# Reading a Nanobody Interface on a KTSC Domain

A tyrosine on a helix of the KTSC domain-containing protein from Photobacterium meets a leucine, a glutamate and a phenylalanine of the nanobody studied here. Nearby, a strand of this target offers its backbone for hydrogen bonding.

Target: MINWITVESNSIRKVGYNETKNELYVDMGQRQPYCVFSEVSKYAFYHFASAESIEDHFNSHIKPVYSQVIV

Starting nanobody: ELQLVESGGGLVQAGGSLTVSCAASGDISNIVAMGWSRQAPGKERELVAEISNSGDANYADTVKGRFTISRDNAKNTLYLQMNSLKPEDTAMYYCAAFVEVGPNDFTIHWGQGTQVTVSG

The two are predicted to dock like this:
């Protein structure tokens, strides 16, 4: 089950978390598949979802840190 | 309407302890997790700790072993016990509630903040 939080961002619509798999989901908009990142803690998800700038947090603390799952 | 009111901030000496509180009132039935974030001047907001309704707590690495988050469900009050305080813990501390607004759909509700100042 994925828990989604709608965020205020130009490029990211919502962020989701699967607690069972420790996977972070990033919805980049209606024309893109979800970006999925592995080995993301529940804390890291909440930290990302509550960031002042979702784009800055994604580009500095998510994308360079976690492995993206290929679907 | 959900309201979050923080209290308990103040001035404390380095190495000291302080507890901040957040009273939740109004539409509290859909809260699924609560947490504390902090923001120091010129710095990004940092999630310090979160606790789910089940009591599972998670902490930022910067506060592990020093801070304890807890919730009194009878009083609908969130606490952050801060021990071994350092000057770098100086910040405005904000209460956050993660509120379910639909199936698998959540929003974040924020309080006004309470100032914690640690003098060295």
């Amino acid at each position: 089950m994925i828990n989604w939080i709608t965020v205020e961002s130009n490029s990211i619509r919502k962020v989701g978390y699967n607690e069972t798999k420790n996977e972070l989901y990033v919805d980049m908009g209606q024309r893109q598949p979800y970006c999925v990142f592995s080995e993301v803690s529940k804390y890291a998800f909440y930290h990302f979802a509550s960031a002042e700038s979702i784009e800055d947090h994604f580009n500095s603390h998510i994308k360079p840190v976690y492995s993206q799952v290929i679907v | 309407e959900l309201q979050l009111v923080e209290s308990g901030g103040g001035l404390v000496q380095a190495g000291g302890s302080l507890t901040v509180s957040c009273a939740a009132s109004g539409d509290i039935s859909n809260i699924v997790a609560m947490g504390w974030s902090r923001q120091a001047p010129g710095k990004e907001r940092e999630l310090v700790a979160e606790i789910s309704n089940s009591g599972d707590a998670n902490y930022a690495d910067t506060v592990k072993g020093r801070f304890t988050i807890s919730r009194d469900n009878a009083k609908n009050t969130l606490y952050l016990q801060m021990n071994s305080l350092k000057p770098e813990d100086t910040a405005m501390y904000y209460c956050a509630a993660f509120v379910e607004v639909g199936p698998n759909d959540f929003t974040i509700h924020w309080g006004q903040g309470t100032q914690v100042t640690v003098s060295g």

Residues are numbered sequentially along each chain, not by an antibody convention. All structures and effects on binding are computed estimates, and none has been measured.

That tyrosine is target Y46. Binder L47, E50, A60 and F98 cover it and its neighbours Y43 and H47, while CDR3 runs beside the strand around target W4. Binder Q39, R45 and W110 engage target S50 and E52. Each mutant is made from the running best, initially the starting nanobody.

## F98->M

Binder F98, in CDR3, rests against target I5 and Y46. Here is the call for F98->M: predicted binding is down. The mutant has no reliable modelled placement. A flexible methionine probably cannot replace a flat ring between strand and helix.

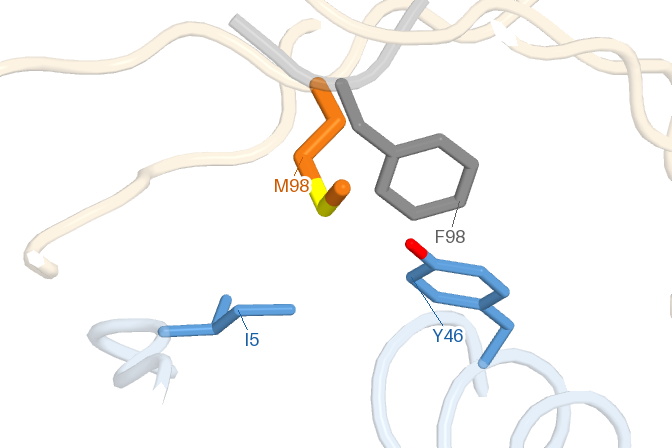
F98->M beside target I5 and Y46, with the old side chain gray, the new one orange and target residues blue. Here and below, any dashes link polar atoms that lie close in one sampled model; a bond that most other predictions lack is treated as absent in the text.

## F106->H

Binder F106, in CDR3, touches target N3 and pairs backbones with W4. In terms of predicted binding, F106->H leaves the binder on par with the running best. Histidine adds hydrogen bonds to the backbone of target W4 and T6 and leans toward I5. The cost of shedding water may offset these bonds, and F106 stays.

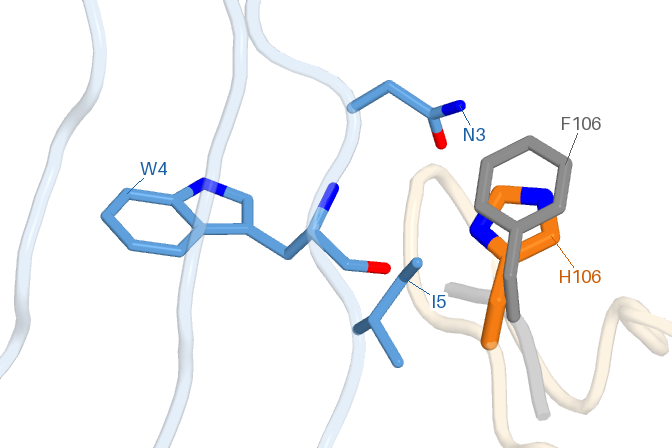
F106->H beside target N3, W4 and I5.

## A33->I, D105->W and F106->A

Binder A33, in CDR1, grazes target Y46. In CDR3, D105 brushes target W4 and T6, and F106 lies along N3 and W4. These changes, compared with the running best, are predicted to reduce affinity. No dependable arrangement emerges, so neither the added bulk nor the lost ring can be singled out.

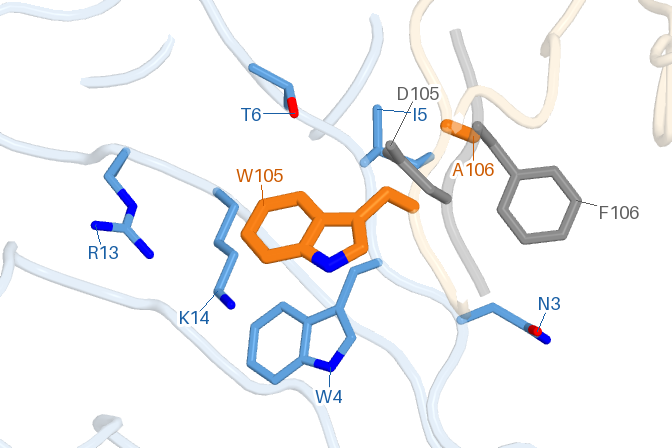
F106->A and D105->W beside target N3, W4, I5, T6, R13 and K14.

## N104->M

Binder N104, in CDR3, contacts target M1 and shares a backbone hydrogen bond with W4. The call for N104->M is that expected binding goes down. The complex becomes uncertain, perhaps because a long hydrophobic side chain unsettles the loop's approach to the strand.

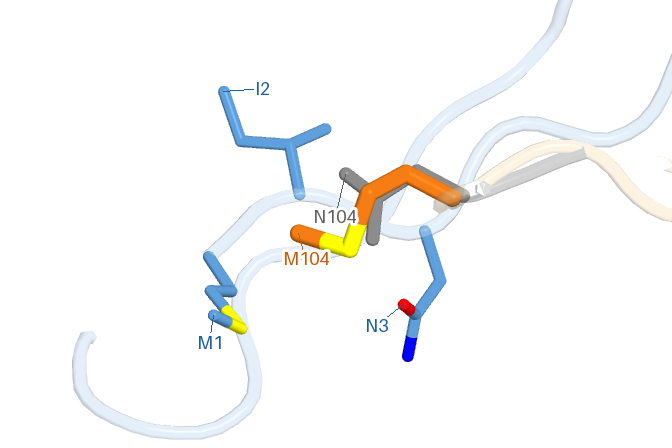
N104->M beside target M1, I2 and N3.

## N104->T

The same asparagine, beside target M1 and W4, now becomes threonine. In terms of binding the target, N104->T is expected to match the running best. Both contacts survive, suggesting that a compact side chain fits. Binder D105 gains a salt bridge to target K14 without evident benefit, and N104 is retained.

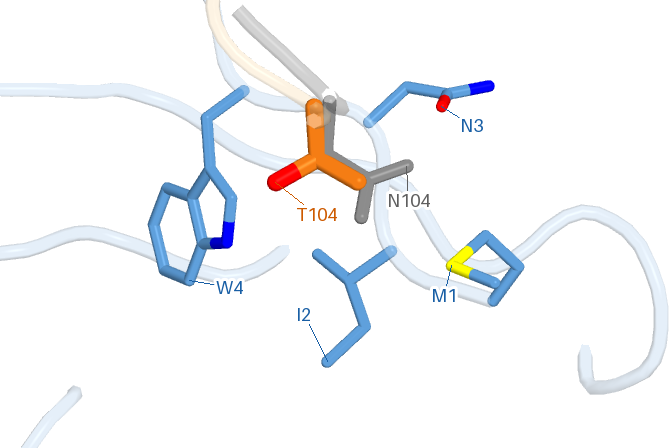
N104->T beside target M1, I2, N3 and W4.

## F98->D

Aspartate replaces the binder ring that spans target I5 and Y46. Compared with the running best, F98->D is predicted to reduce affinity sharply. The mutant cannot be placed with confidence. Like methionine, aspartate lacks the ring, and its charge probably adds a penalty on this hydrophobic patch.

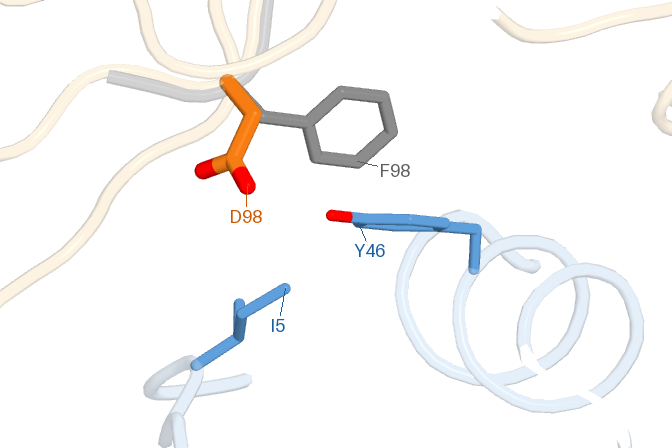
F98->D, laid onto the earlier design's pose, beside target I5 and Y46.

## D105->E

Binder D105 makes only glancing contact with target W4 and T6. Here is the call for D105->E: computed binding is flat. The longer acid skims the same residues and apparently adds nothing, so the change is set aside.

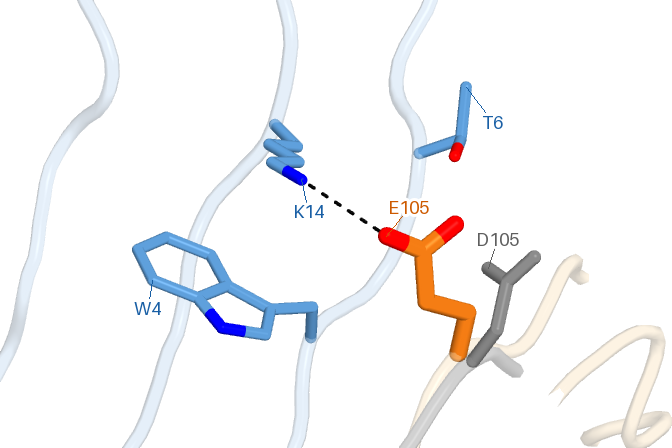
D105->E beside target W4, T6 and K14.

## E50->V

Binder E50, in CDR2, holds a charged side chain against target Y46. In terms of predicted binding, E50->V makes the binder superior to the running best, and it is carried forward.

Valine keeps the Y46 contact, while binder D56 gains a salt bridge to target K42 and binder N58 settles against that lysine. A compact hydrophobic group probably suits the tyrosine better than a carboxylate, which is costly to remove from water, and may let CDR2 sit closer to the helix.

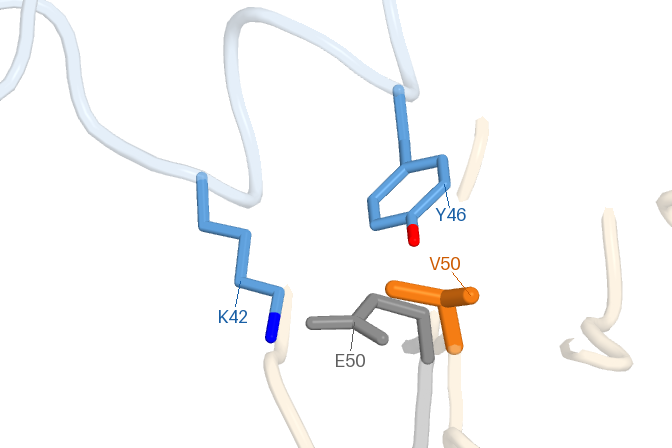
E50->V beside target K42 and Y46.

## V101->I

Binder V101, in CDR3, has no persistent contact with the target. Compared with the running best, V101->I is predicted to preserve affinity. Isoleucine also stays clear, which may explain the tolerance, although the backbone bond between binder N104 and target W4 disappears. V101 stays.

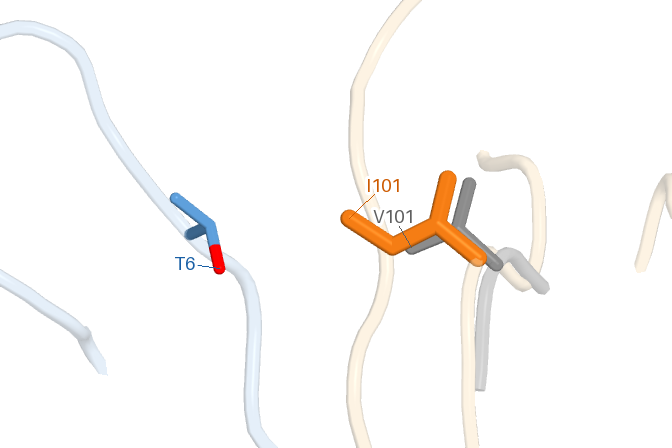
V101->I with target T6.

## N104->G, D105->E and F106->H

In the running best, binder N104 meets target M1 and W4, and binder D105 hydrogen-bonds to target T6. Binder F106 touches target N3 and I5 while pairing backbones with W4 and T6. The call for this trio is that predicted binding goes up, and all three changes are kept.

Glycine releases M1 but retains the W4 backbone bond, glutamate only grazes W4, and histidine adds a hydrogen bond to the W4 backbone. Binder N58 leaves target K42. Glycine's flexibility may help histidine align with the strand. However, glycine is never tested alone, and the other changes were neutral only in an earlier background, so the credit belongs to the combination.

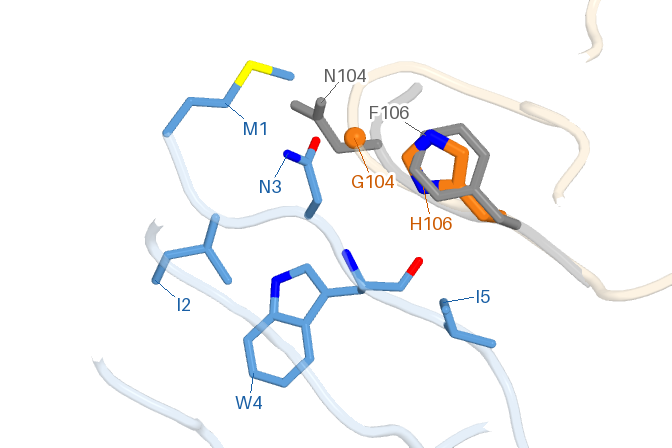
F106->H and N104->G beside target M1, I2, N3, W4 and I5.

## V50->E, D56->E and H106->F

Binder V50 touches target Y46, D56 pairs with target K42, and H106 bonds to the strand. In terms of modelled binding, these changes make the binder far inferior to the running best. Charge returns beside Y46, the salt bridge fades, and histidine's extra hydrogen bond is lost. The earlier result at position 50 implicates that glutamate, but the others may contribute.

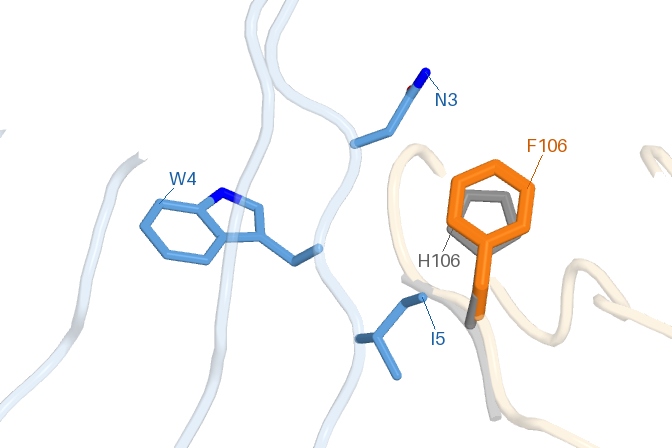
H106->F beside target N3, W4 and I5.

## D56->L

Binder D56, in CDR2, forms the salt bridge with target K42. Compared with the running best, D56->L is predicted to leave affinity about the same. Leucine makes no lasting contact, so the bridge seems dispensable, perhaps because water competes for both charges. D56 remains.

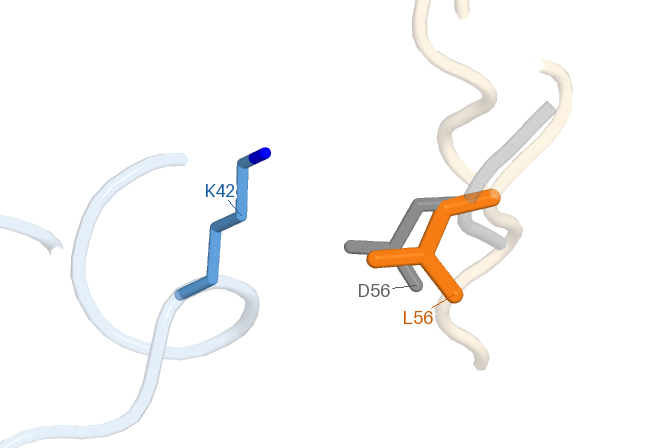
D56->L with target K42.

## V50->M, G104->I and H106->F

Binder V50 rests on target Y46, while G104 and H106 follow the target strand. Here is the call for these changes: predicted binding is far down. Methionine still meets Y46, isoleucine touches target M1 and W4, and binder E105 gains a hydrogen bond to target T6. Histidine's extra bond disappears, as does the contact of binder N58 with target Y43. The larger side chains may strain the fit, though no single change is isolated.

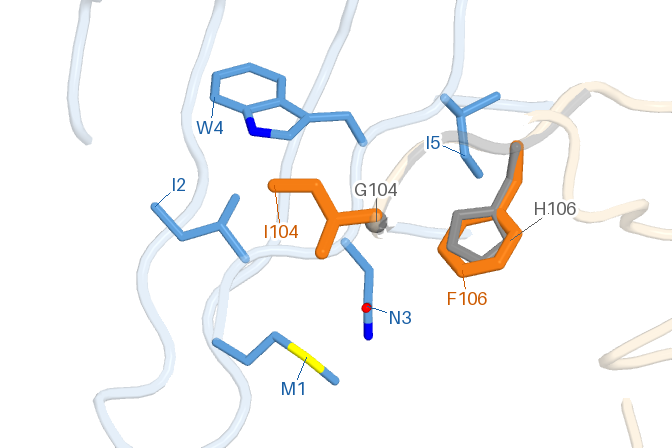
H106->F and G104->I beside target M1, I2, N3, W4 and I5.

## Y59->N, F98->R and E105->K

Binder Y59, in CDR2, brushes target Y43, F98 spans target I5 and Y46, and E105 skims target W4. In terms of binding, this mutant is expected to fall far below the running best. Its placement is unreliable. Losing the ring at 98 is a plausible cause, given the single changes there, but the other two may share the blame.

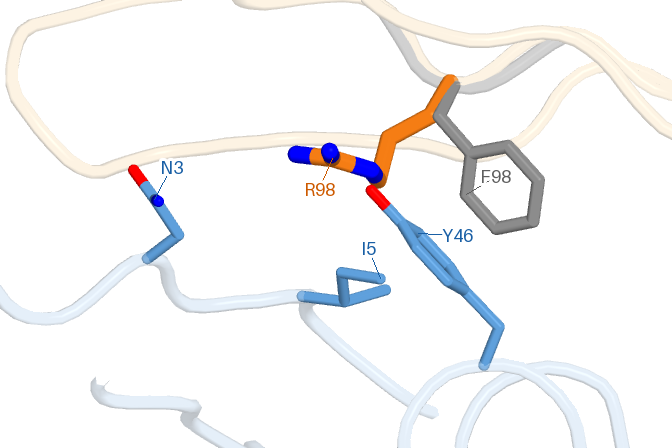
F98->R, laid onto the earlier design's pose, beside target N3, I5 and Y46.

## V50->W

Tryptophan replaces the binder valine against target Y46. Compared with the running best, V50->W is predicted to reduce affinity. The ring reaches target K42, Y43 and Y46, and binder I108 gains contact with target A49. These added contacts do not explain the decline, though crowding might.

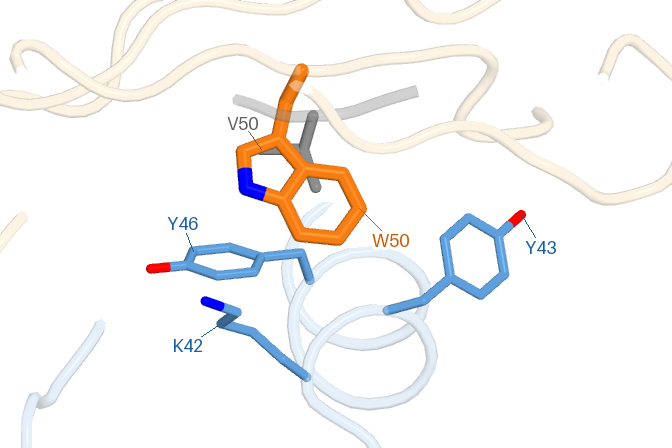
V50->W beside target K42, Y43 and Y46.

## V50->A

The same valine on target Y46 is trimmed to alanine. The call for V50->A is that computed binding goes down. Alanine still reaches Y46, and binder N58 and I108 gain contacts with target K42 and A49, respectively. A lone methyl group probably covers too little of the tyrosine.

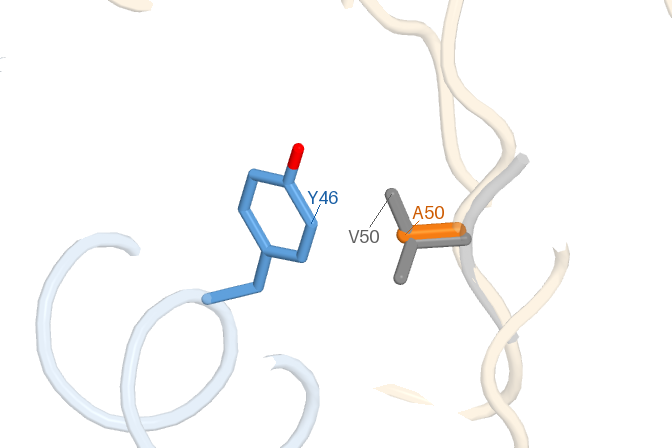
V50->A beside target Y46.

## I28->T, N30->G and V50->E

Binder I28 and N30, in CDR1, have no regular target partners, whereas V50 meets target Y46. In terms of predicted binding, these changes make the binder inferior to the running best. The new CDR1 residues stay off the interface, glutamate lies against Y46, and binder N58 loses target Y43. The restored charge is the likeliest cause, consistent with E50->V alone.

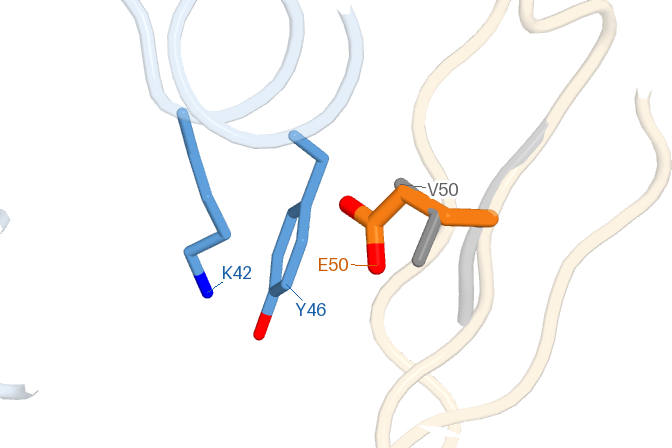
V50->E beside target K42 and Y46.

## T107->I

Binder T107 sits between H106 and I108 in CDR3, without a stable target contact of its own. Compared with the running best, T107->I is predicted to enhance affinity, and it is kept. Isoleucine only brushes target T6, so contacts explain little. It may support the extended backbone through which its neighbour pairs with the target.

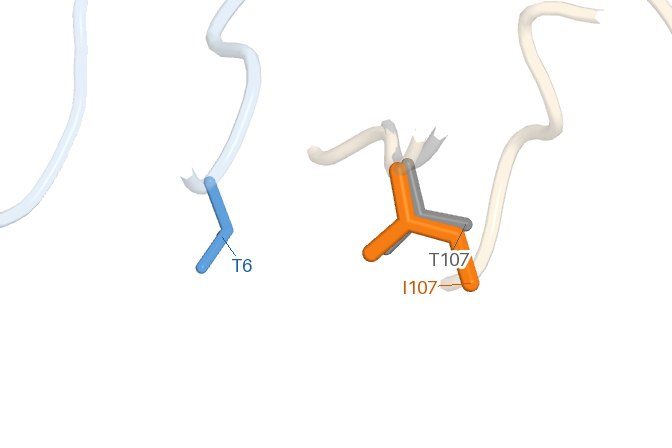
T107->I beside target T6.

## The design with E50->V, N104->G, D105->E, F106->H and T107->I

The overall best design is: ELQLVESGGGLVQAGGSLTVSCAASGDISNIVAMGWSRQAPGKERELVAVISNSGDANYADTVKGRFTISRDNAKNTLYLQMNSLKPEDTAMYYCAAFVEVGPGEHIIHWGQGTQVTVSG

It is predicted to bind far better than the starting nanobody, and its interface is modelled with confidence. In this complex, binder E105 lies against target W4 and forms a salt bridge with K14.

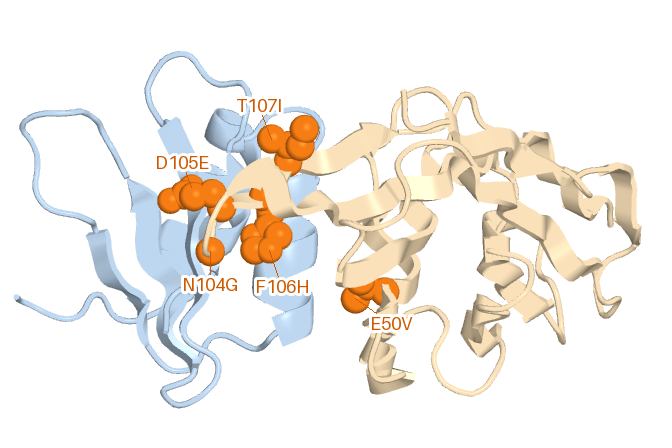
The whole final complex, with the target pale blue, the binder pale orange and side chains that differ from the start as orange spheres.

## What this target wants

Around target Y46, the predictions favor hydrophobic side chains of matching shape: phenylalanine at binder position 98 and valine at 50. Along the target strand, they favor backbone pairing with W4 and T6, supported by binder G104, E105 and H106 as a set, with isoleucine at 107. Binder Q39, R45, L47, A60, I108 and W110 complete the interface, although their importance is untested.

The predictions disfavor losing the ring at 98, especially for a charge, and placing an acidic, tiny or bulky residue at 50. Large hydrophobic side chains at 104 also look unfavorable. Salt bridges to target K42 or K14 appear to offer little on their own, and a close fit seems to matter more than added contacts.